# Nanobody substitutions at the surface of a putative thioredoxin

The site on this putative thioredoxin from Methanosphaera stadtmanae posed a mixed chemical problem. Exposed methionines and valines lay among charged side chains and open loop backbone, so a binder had to cover nonpolar surface while replacing the water around polar groups. Nothing was assayed, and all structures and effects on binding are model predictions.

Target sequence: MVVLLEVFTSKNCPFCPKAIAAVEEAVKELGSQVEYKHYDVDEDVDKTMEYKIMSVPTIVVNGRVAFRDAPEPKRLISKIKRNMK

Starting nanobody: QVQLVESGGGLVQAGGSLRLSCAASGFTIDDLWMYWYRQAPGKEREWVAAIKSDSGKIRYADSVKGRFTISRDNAKNTVYLQMNSLKPEDTAVYYCNVLLDYPVPDESGYWGQGTQVTVSA

Backbone model:
């Protein structure tokens, strides 16, 4: 029942801070229902290529790309809840 | 608009060599990750090699290490894949791609038509 939330960013990515803030809010609200992993595309190259990440920020939910932007926290939380069974 | 055009594929016997090219337009490849992927019939696209302009930022899939070499020529805005010691299992359509540091509108955005590589036994 735990949702895997994986976030891909880079250091000088203009929209990445907003994506991280949304993810941190979702993790704070959902607690142990979410497992959060943060990847840097310059460091975590194998993972980046595995998911065929074409831009940053990218948010992956349960192994599938869910957002290729920085969503509002409520929209992200709704997506995560739909992936809970 | 971002475009990537792959070329250099063909038919080659096992043990042979090919050099693929990826010409980029609509952006400069400088300081961006550029990738080669391949797709065999009936299979998902799989990554092959990656390069960023920084020294030492090159990665290969285990199946091609020691046989394939990725390189770039920023003046020509082009990425290359030198493929040596080719095997029948390397038969695939080869695609290049890019990792952009800003959002893209959809996942189909920057895949080209690819270039066919066929390795006969």
């Amino acid at each position: 029942m735990v949702v895997l939330l994986e976030v891909f960013t880079s250091k000088n990515c203009p929209f990445c801070p907003k994506a991280i803030a949304a993810v941190e809010e979702a993790v704070k609200e959902l607690g142990s229902q979410v497992e959060y992993k943060h990847y840097d595309v310059d460091e975590d190259v194998d993972k980046t290529m595995e998911y065929k990440i074409m831009s940053v920020p990218t948010i992956v939910v349960n192994g599938r790309v869910a957002f290729r932007d920085a969503p509002e926290p409520k929209r992200l939380i709704s997506k995560i809840k739909r992936n809970m069974k | 608009q971002v475009q990537l055009v792959e070329s250099g594929g063909g038919l080659v016997q096992a043990g042979g060599s090919l050099r693929l090219s990826c010409a980029a337009s609509g952006f400069t490849i400088d300081d961006l990750w550029m990738y080669w992927y391949r797709q065999a019939p009936g299979k998902e696209r799989e990554w092959v090699a990656a390069i960023k302009s920084d020294s030492g930022k090159i990665r290969y899939a285990d199946s091609v290490k020691g046989r394939f070499t990725i390189s770039r020529d920023n003046a020509k805005n082009t990425v290359y894949l030198q493929m040596n010691s080719l095997k029948p299992e390397d038969t695939a359509v080869y695609y290049c791609n890019v990792l952009l540091d800003y959002p893209v509108p959809d996942e189909s955005g920057y895949w080209g038509q690819g270039t066919q590589v066929t390795v006969s036994a």

Numbering is sequential along each chain rather than by an antibody scheme. Target residues are labelled as such, and all others belong to the nanobody. Each mutant was made from, and compared with, the best design so far, called the incumbent.

## CDR3 and the target loops

The first mutant, D101Y, was predicted to strengthen the interaction. Asp101 had only grazed target Cys13, Pro14 and Val56, whereas tyrosine lay against target Asn12 and Val56 and hydrogen-bonded to target Asp42. A ring with a hydroxyl probably suited this partly nonpolar, partly acidic patch better than a short carboxylate. Leu99 lost contact with target Val56, but the mutant became the incumbent.

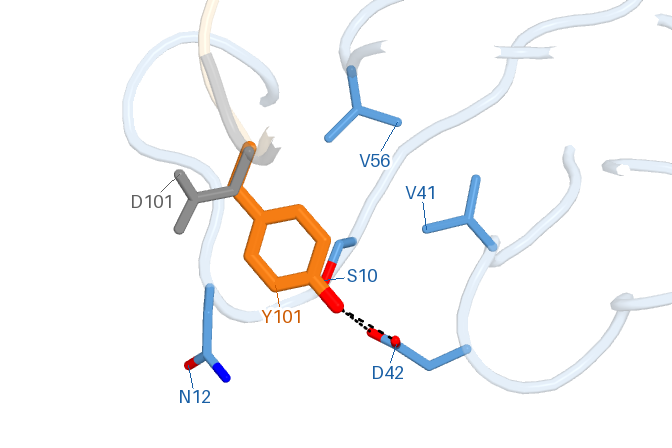
D101Y near target Asn12, Asp42 and Val56, with the old side chain gray, the new one orange and target residues blue. Only one of the repeated predictions is pictured each time, with dashes for its possible hydrogen bonds; only those that persist from model to model count as bonds in the text.

Incorporating K52Q+L99F greatly reduced predicted affinity. In CDR2, Lys52 had formed a salt bridge with target Asp42, and neutral glutamine found no steady partner. Phe99 extended its contacts from target Val41 to the stretch from Ile53 to Val56, while Tyr101 left target Asn12. The lost charge pair was a plausible cause, although crowding by phenylalanine could not be excluded.

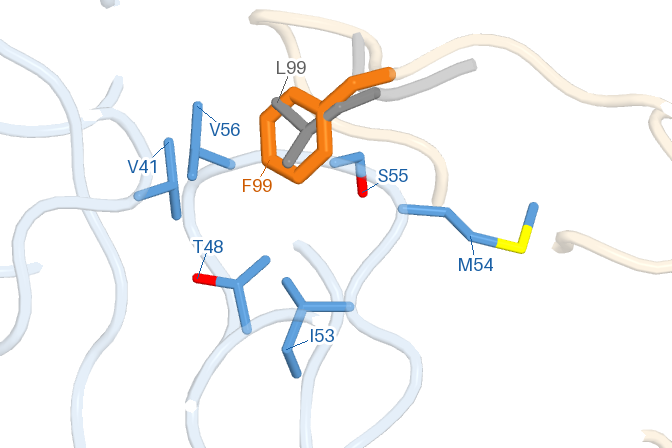
L99F with target Val41 and Ile53 to Val56.

For S108D, the computed verdict was no appreciable difference. Neither serine nor aspartate made steady contact with the target, so the added charge apparently had nothing to act on. The incumbent was retained.

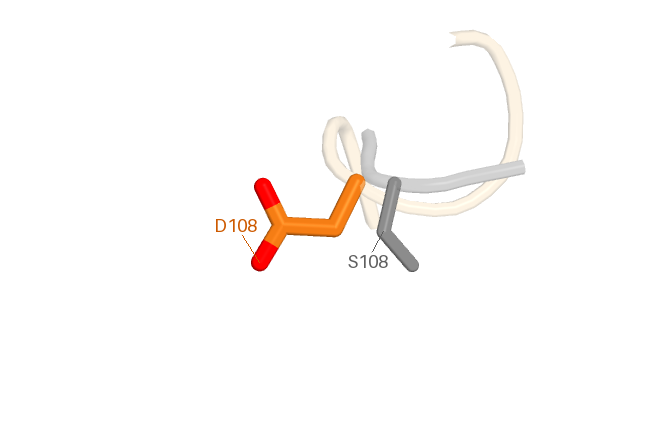
S108D, with no target residue close enough to be drawn.

E107V strengthened the modelled interaction and was carried forward. Valine gave up the glutamate's salt bridge with target Arg68 but stayed against that residue and also reached target Met54. Framework Tyr37 gained a hydrogen bond to the backbone of target Met49. Covering methionine may have been worth more here than an exposed ion pair.

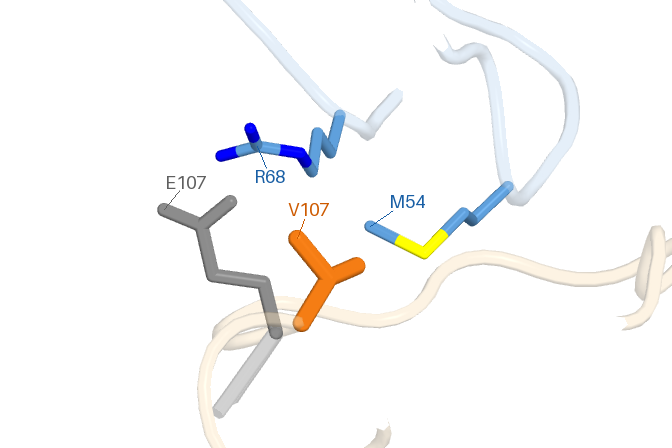
E107V beside target Met54 and Arg68.

Combining L99I+Y101I lowered expected affinity. Ile99, branched closer to the backbone than leucine, kept target Ile53 and Ser55 but lost Val41 and Met54. Ile101 rested only on target Cys13, forfeiting the tyrosine's contacts and its hydrogen bond to target Asp42. Framework Arg45 also lost its backbone hydrogen bond to target Lys52. Nonpolar character alone seemed insufficient, though the two substitutions were not separated.

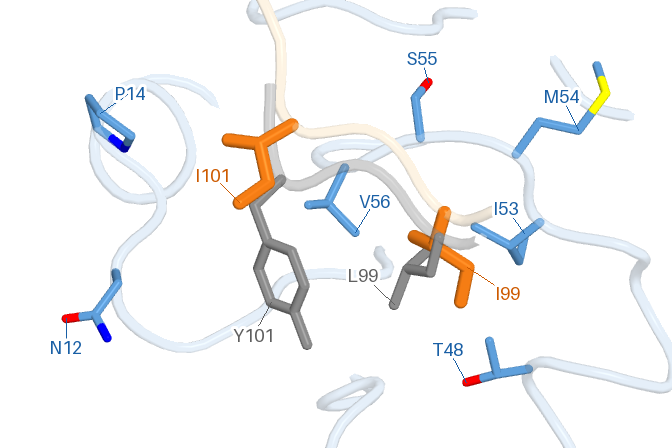
L99I+Y101I with target Asn12, Pro14 and Ile53 to Val56.

## The helical face and adjoining loops

R59Y was computed to be worse than the incumbent. Arginine and tyrosine both lay against target Val45, and the only contact lost was between Leu99 and target Ser55. The contacts did not explain the result well, but losing a positive charge near target Asp46 may have contributed.

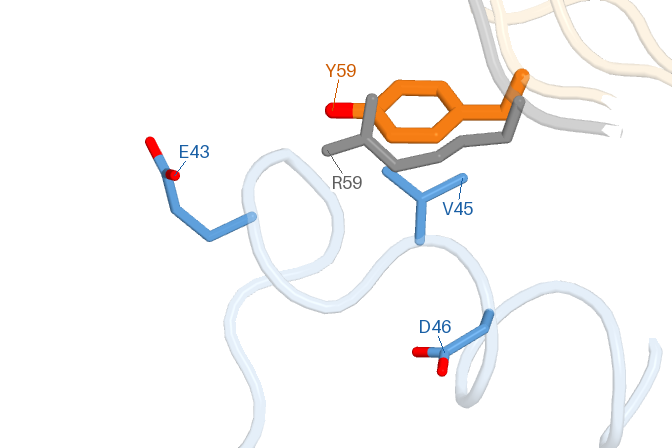
R59Y near target Glu43, Val45 and Asp46.

The pair D30S+L100F was predicted to bind more strongly and became the incumbent. Position 30 made no steady contact in either form, and Phe100 preserved the leucine's main-chain hydrogen bonds with target Met54 and Val56. Framework Arg45 and Trp111 settled against target Lys52, while Tyr101 left target Asn12. The benefit may have been indirect and could not be assigned to either substitution.

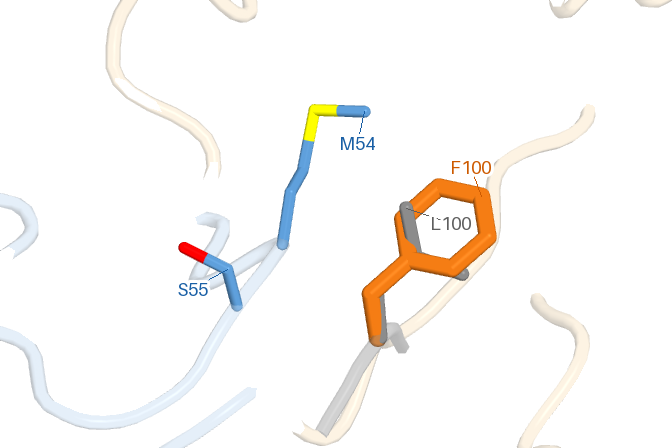
L100F beside target Met54 and Ser55.

Introducing W33M+K52Y sharply reduced predicted affinity. Trp33 had hydrogen-bonded to target Asp42 and covered target Val45, but methionine merely brushed target Val41. Tyr52 touched target Asp42 without replacing the salt bridge, so that carboxylate lost both polar partners at once. Trp47 gained contacts with target Val45 and Asp46, but Tyr37 and Ala50 lost interactions with target Met49. Arg45 lost its hydrogen bond to target Lys52 and lay close to its like charge.

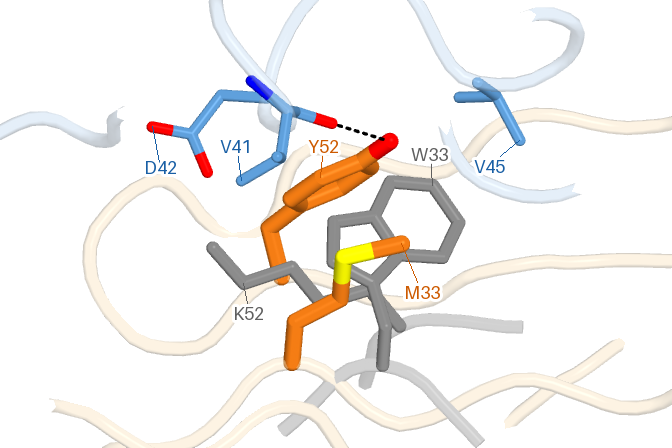
W33M+K52Y with target Val41, Asp42 and Val45.

The prediction for P103S was weaker binding. Proline had rested against target Phe15 and Asp69. Serine instead hydrogen-bonded to the backbone of target Val56 and Arg68, while Tyr102 lost its own main-chain bond to target Val56. The new bonds apparently did not compensate for the ring's nonpolar contact or its restraint of the loop.

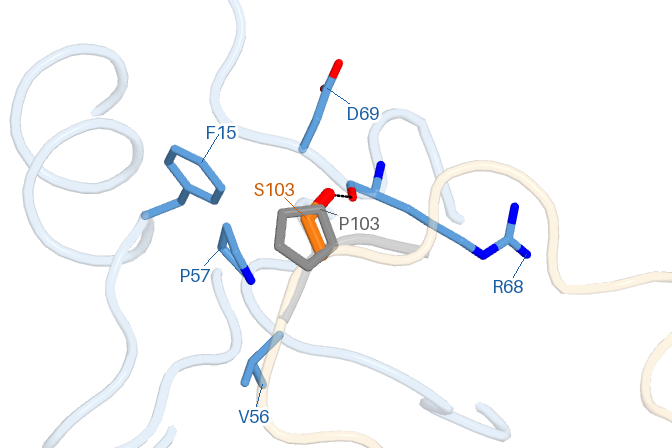
P103S among target Phe15, Val56, Arg68 and Asp69.

R59P greatly weakened the modelled interaction. In this incumbent, Arg59 formed a salt bridge with target Asp46, and proline kept only the contact with target Val45. Tyr37 lost its hold on target Met49, and Trp47 on target Asp46, although Lys57 gained a salt bridge with target Glu43. Besides removing the charge, proline may have distorted the strand, since it lacks a backbone NH.

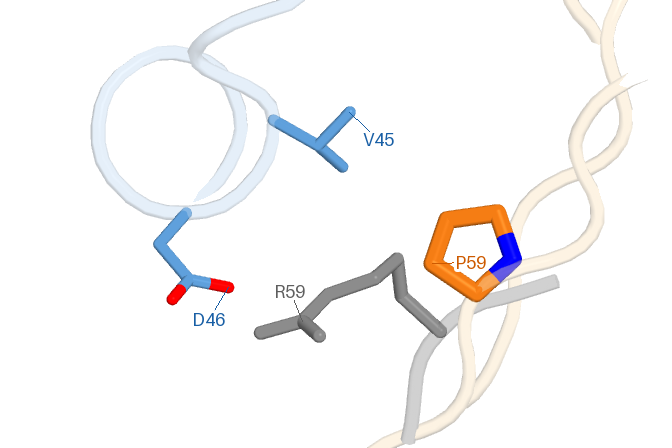
R59P beside target Val45 and Asp46.

Incorporating R59K+S108D+G109E raised predicted affinity, and all three were carried forward. Lys59 kept the salt bridge with target Asp46 and the contact with target Val45, and added target Met49. Glu109, like glycine, had no steady partner, and Tyr110 drew away from target Met54. Asp108, previously without effect, now paired with target Arg68, perhaps because E107V had removed a competing carboxylate. No mutant isolated these contributions in this background.

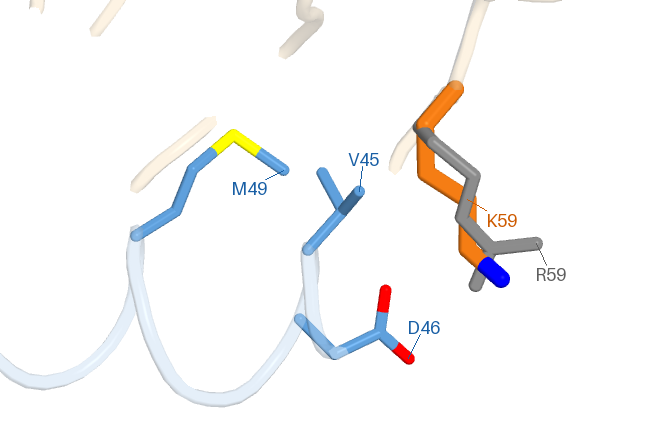
R59K with target Val45, Asp46 and Met49.

## Around target Met54, Val56 and Asp42

For V98I+Y101S+Y110L, the computed verdict was much worse. Positions 98 and 110 stayed at the fringe of target Met54. Ser101 hydrogen-bonded to the backbone of target Asn12 but abandoned the tyrosine's interactions with target Ser10, Asp42 and Val56. Serine was probably too short to span this patch, although the accompanying substitutions could also have mattered.

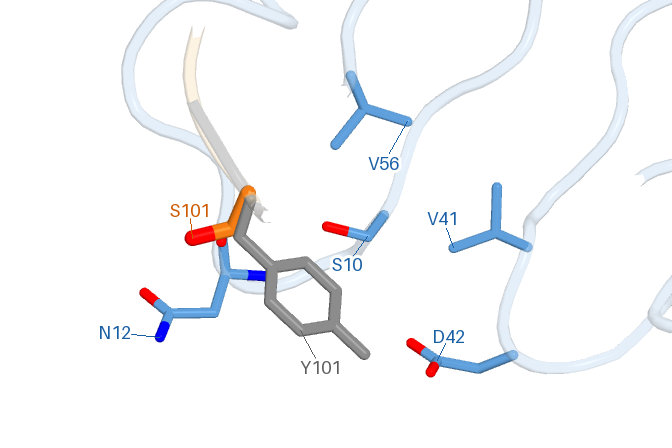
Y101S near target Ser10, Asn12, Asp42 and Val56.

N97W was predicted to weaken the interaction. Like asparagine, tryptophan contacted target Met54, so its bulk brought no new partner, and Lys59 lost target Met49. The large ring may have shifted the nanobody slightly, but the contacts gave no firm explanation.

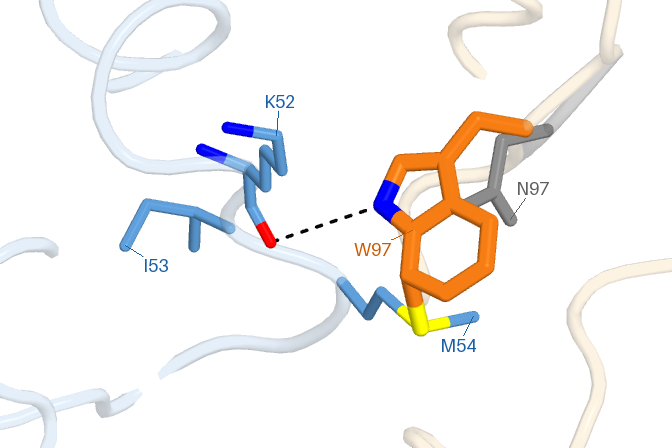
N97W beside target Lys52, Ile53 and Met54.

With Y35G+Y101G+V107I, expected affinity fell steeply, and the mutant could not be placed reliably on the target. In the incumbent, Tyr35 had covered target Met49, Tyr101 had linked target Ser10, Asp42 and Val56, and Val107 had touched target Met54 and Arg68. Replacing two rings with glycine presumably removed surface and loosened the backbone. The effect of isoleucine remained unknown.

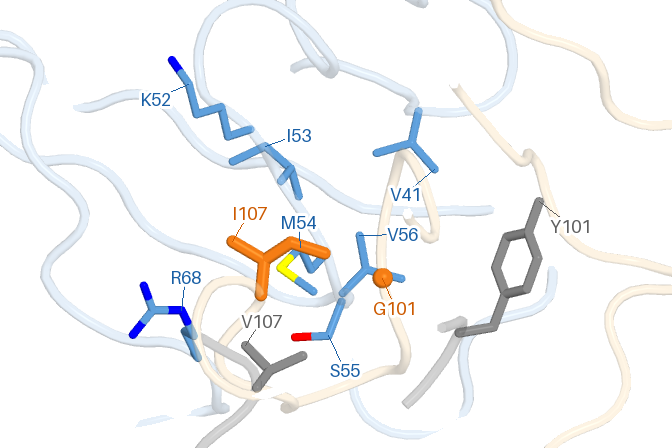
Y101G+V107I laid onto the incumbent's pose, with target Val41, Met54, Val56 and Arg68.

P103R was computed to bind less well. Arginine retained target Phe15 and Asp69, formed a salt bridge with the latter and made a main-chain bond to target Val56. However, the proline's contact with target Pro57 disappeared, and both Tyr101 and Tyr102 lost their interactions with target Val56. As with serine, the shift in backbone pairing suggested that proline set the loop's shape.

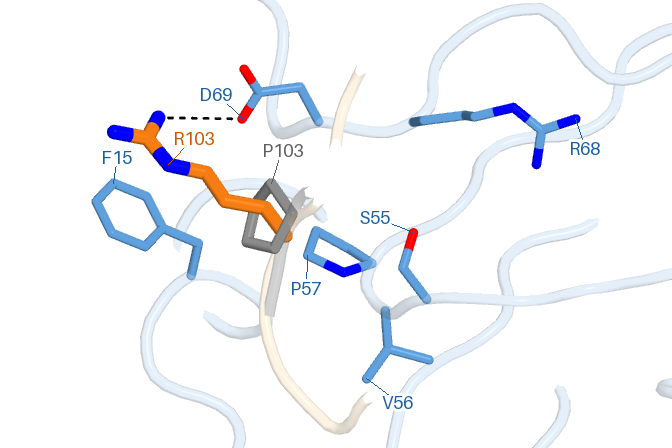
P103R among target Phe15, Val56, Pro57 and Asp69.

The pair W33Y+Y110L markedly weakened predicted binding. Tyr33 only skimmed target Val41, Asp42 and Val45, losing the tryptophan's close fit and its hydrogen bond to target Asp42. Leu110 moved onto target Met54, while Lys59 left target Met49. As with methionine, a smaller side chain seemed unable to stand in for the indole, though neither replacement was tested alone.

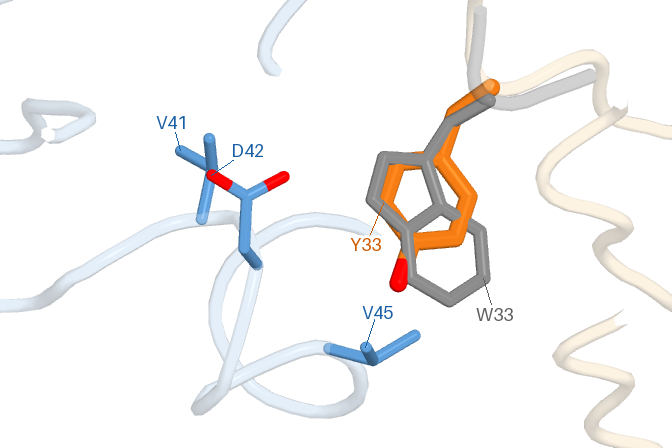
W33Y with target Val41, Asp42 and Val45.

Incorporating L99A greatly reduced modelled affinity. Leucine had reached target Val41, Ile53 and Met54, whereas alanine touched only the last. Lys59 also lost target Met49, and Tyr101 lost target Val56. This single substitution suggested that leucine filled a nonpolar hollow and supported the surrounding contacts.

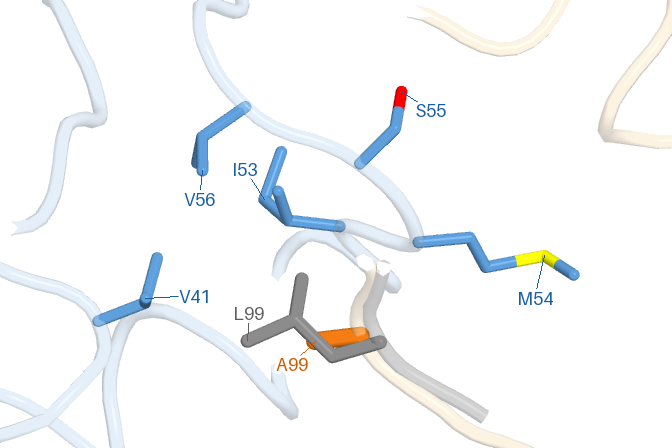
L99A with target Val41, Ile53 and Met54.

## The assembled interface

The best design carried D30S+R59K+L100F+D101Y+E107V+S108D+G109E. It was predicted to bind far better than the starting nanobody, with a confidently modelled interface.

Final nanobody: QVQLVESGGGLVQAGGSLRLSCAASGFTISDLWMYWYRQAPGKEREWVAAIKSDSGKIKYADSVKGRFTISRDNAKNTVYLQMNSLKPEDTAVYYCNVLFYYPVPDVDEYWGQGTQVTVSA

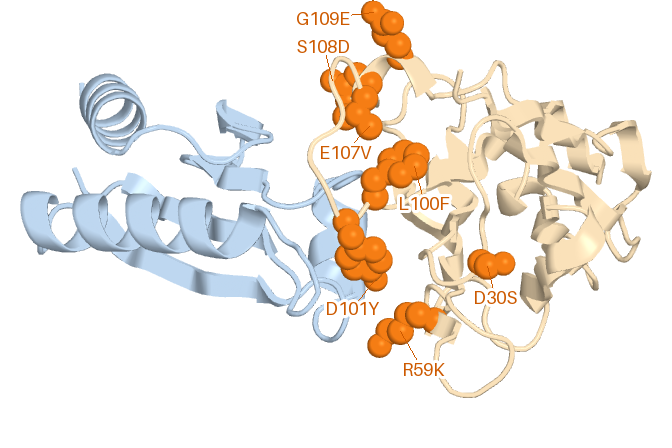
The final complex, with the target pale blue, the nanobody pale orange and side chains differing from the start as orange spheres.

The predictions favored nonpolar contact matched closely in size: leucine at 99 against target Val41, Ile53 and Met54, and valine at 107 against target Met54 and Arg68. Tyr35, Tyr37, Trp47 and Ala50 enclosed target Met49. Main-chain bonds from positions 100 and 102 held the target loop at Met54 and Val56, with proline preferred at 103 against target Phe15.

Among polar groups, the predictions favored surrounding target Asp42 with the indole of Trp33, the charge of Lys52 and the hydroxyl of Tyr101. They also favored a long, positive side chain at 59 for target Asp46 and, less certainly, aspartate at 108 for target Arg68.

They disfavored shrinking Leu99, enlarging Asn97 to tryptophan, placing tyrosine or proline at 59, and trading Pro103 for new polar bonds. Every mutant that replaced Trp33, Lys52 or Tyr101 was also predicted to bind less well, although each carried other substitutions.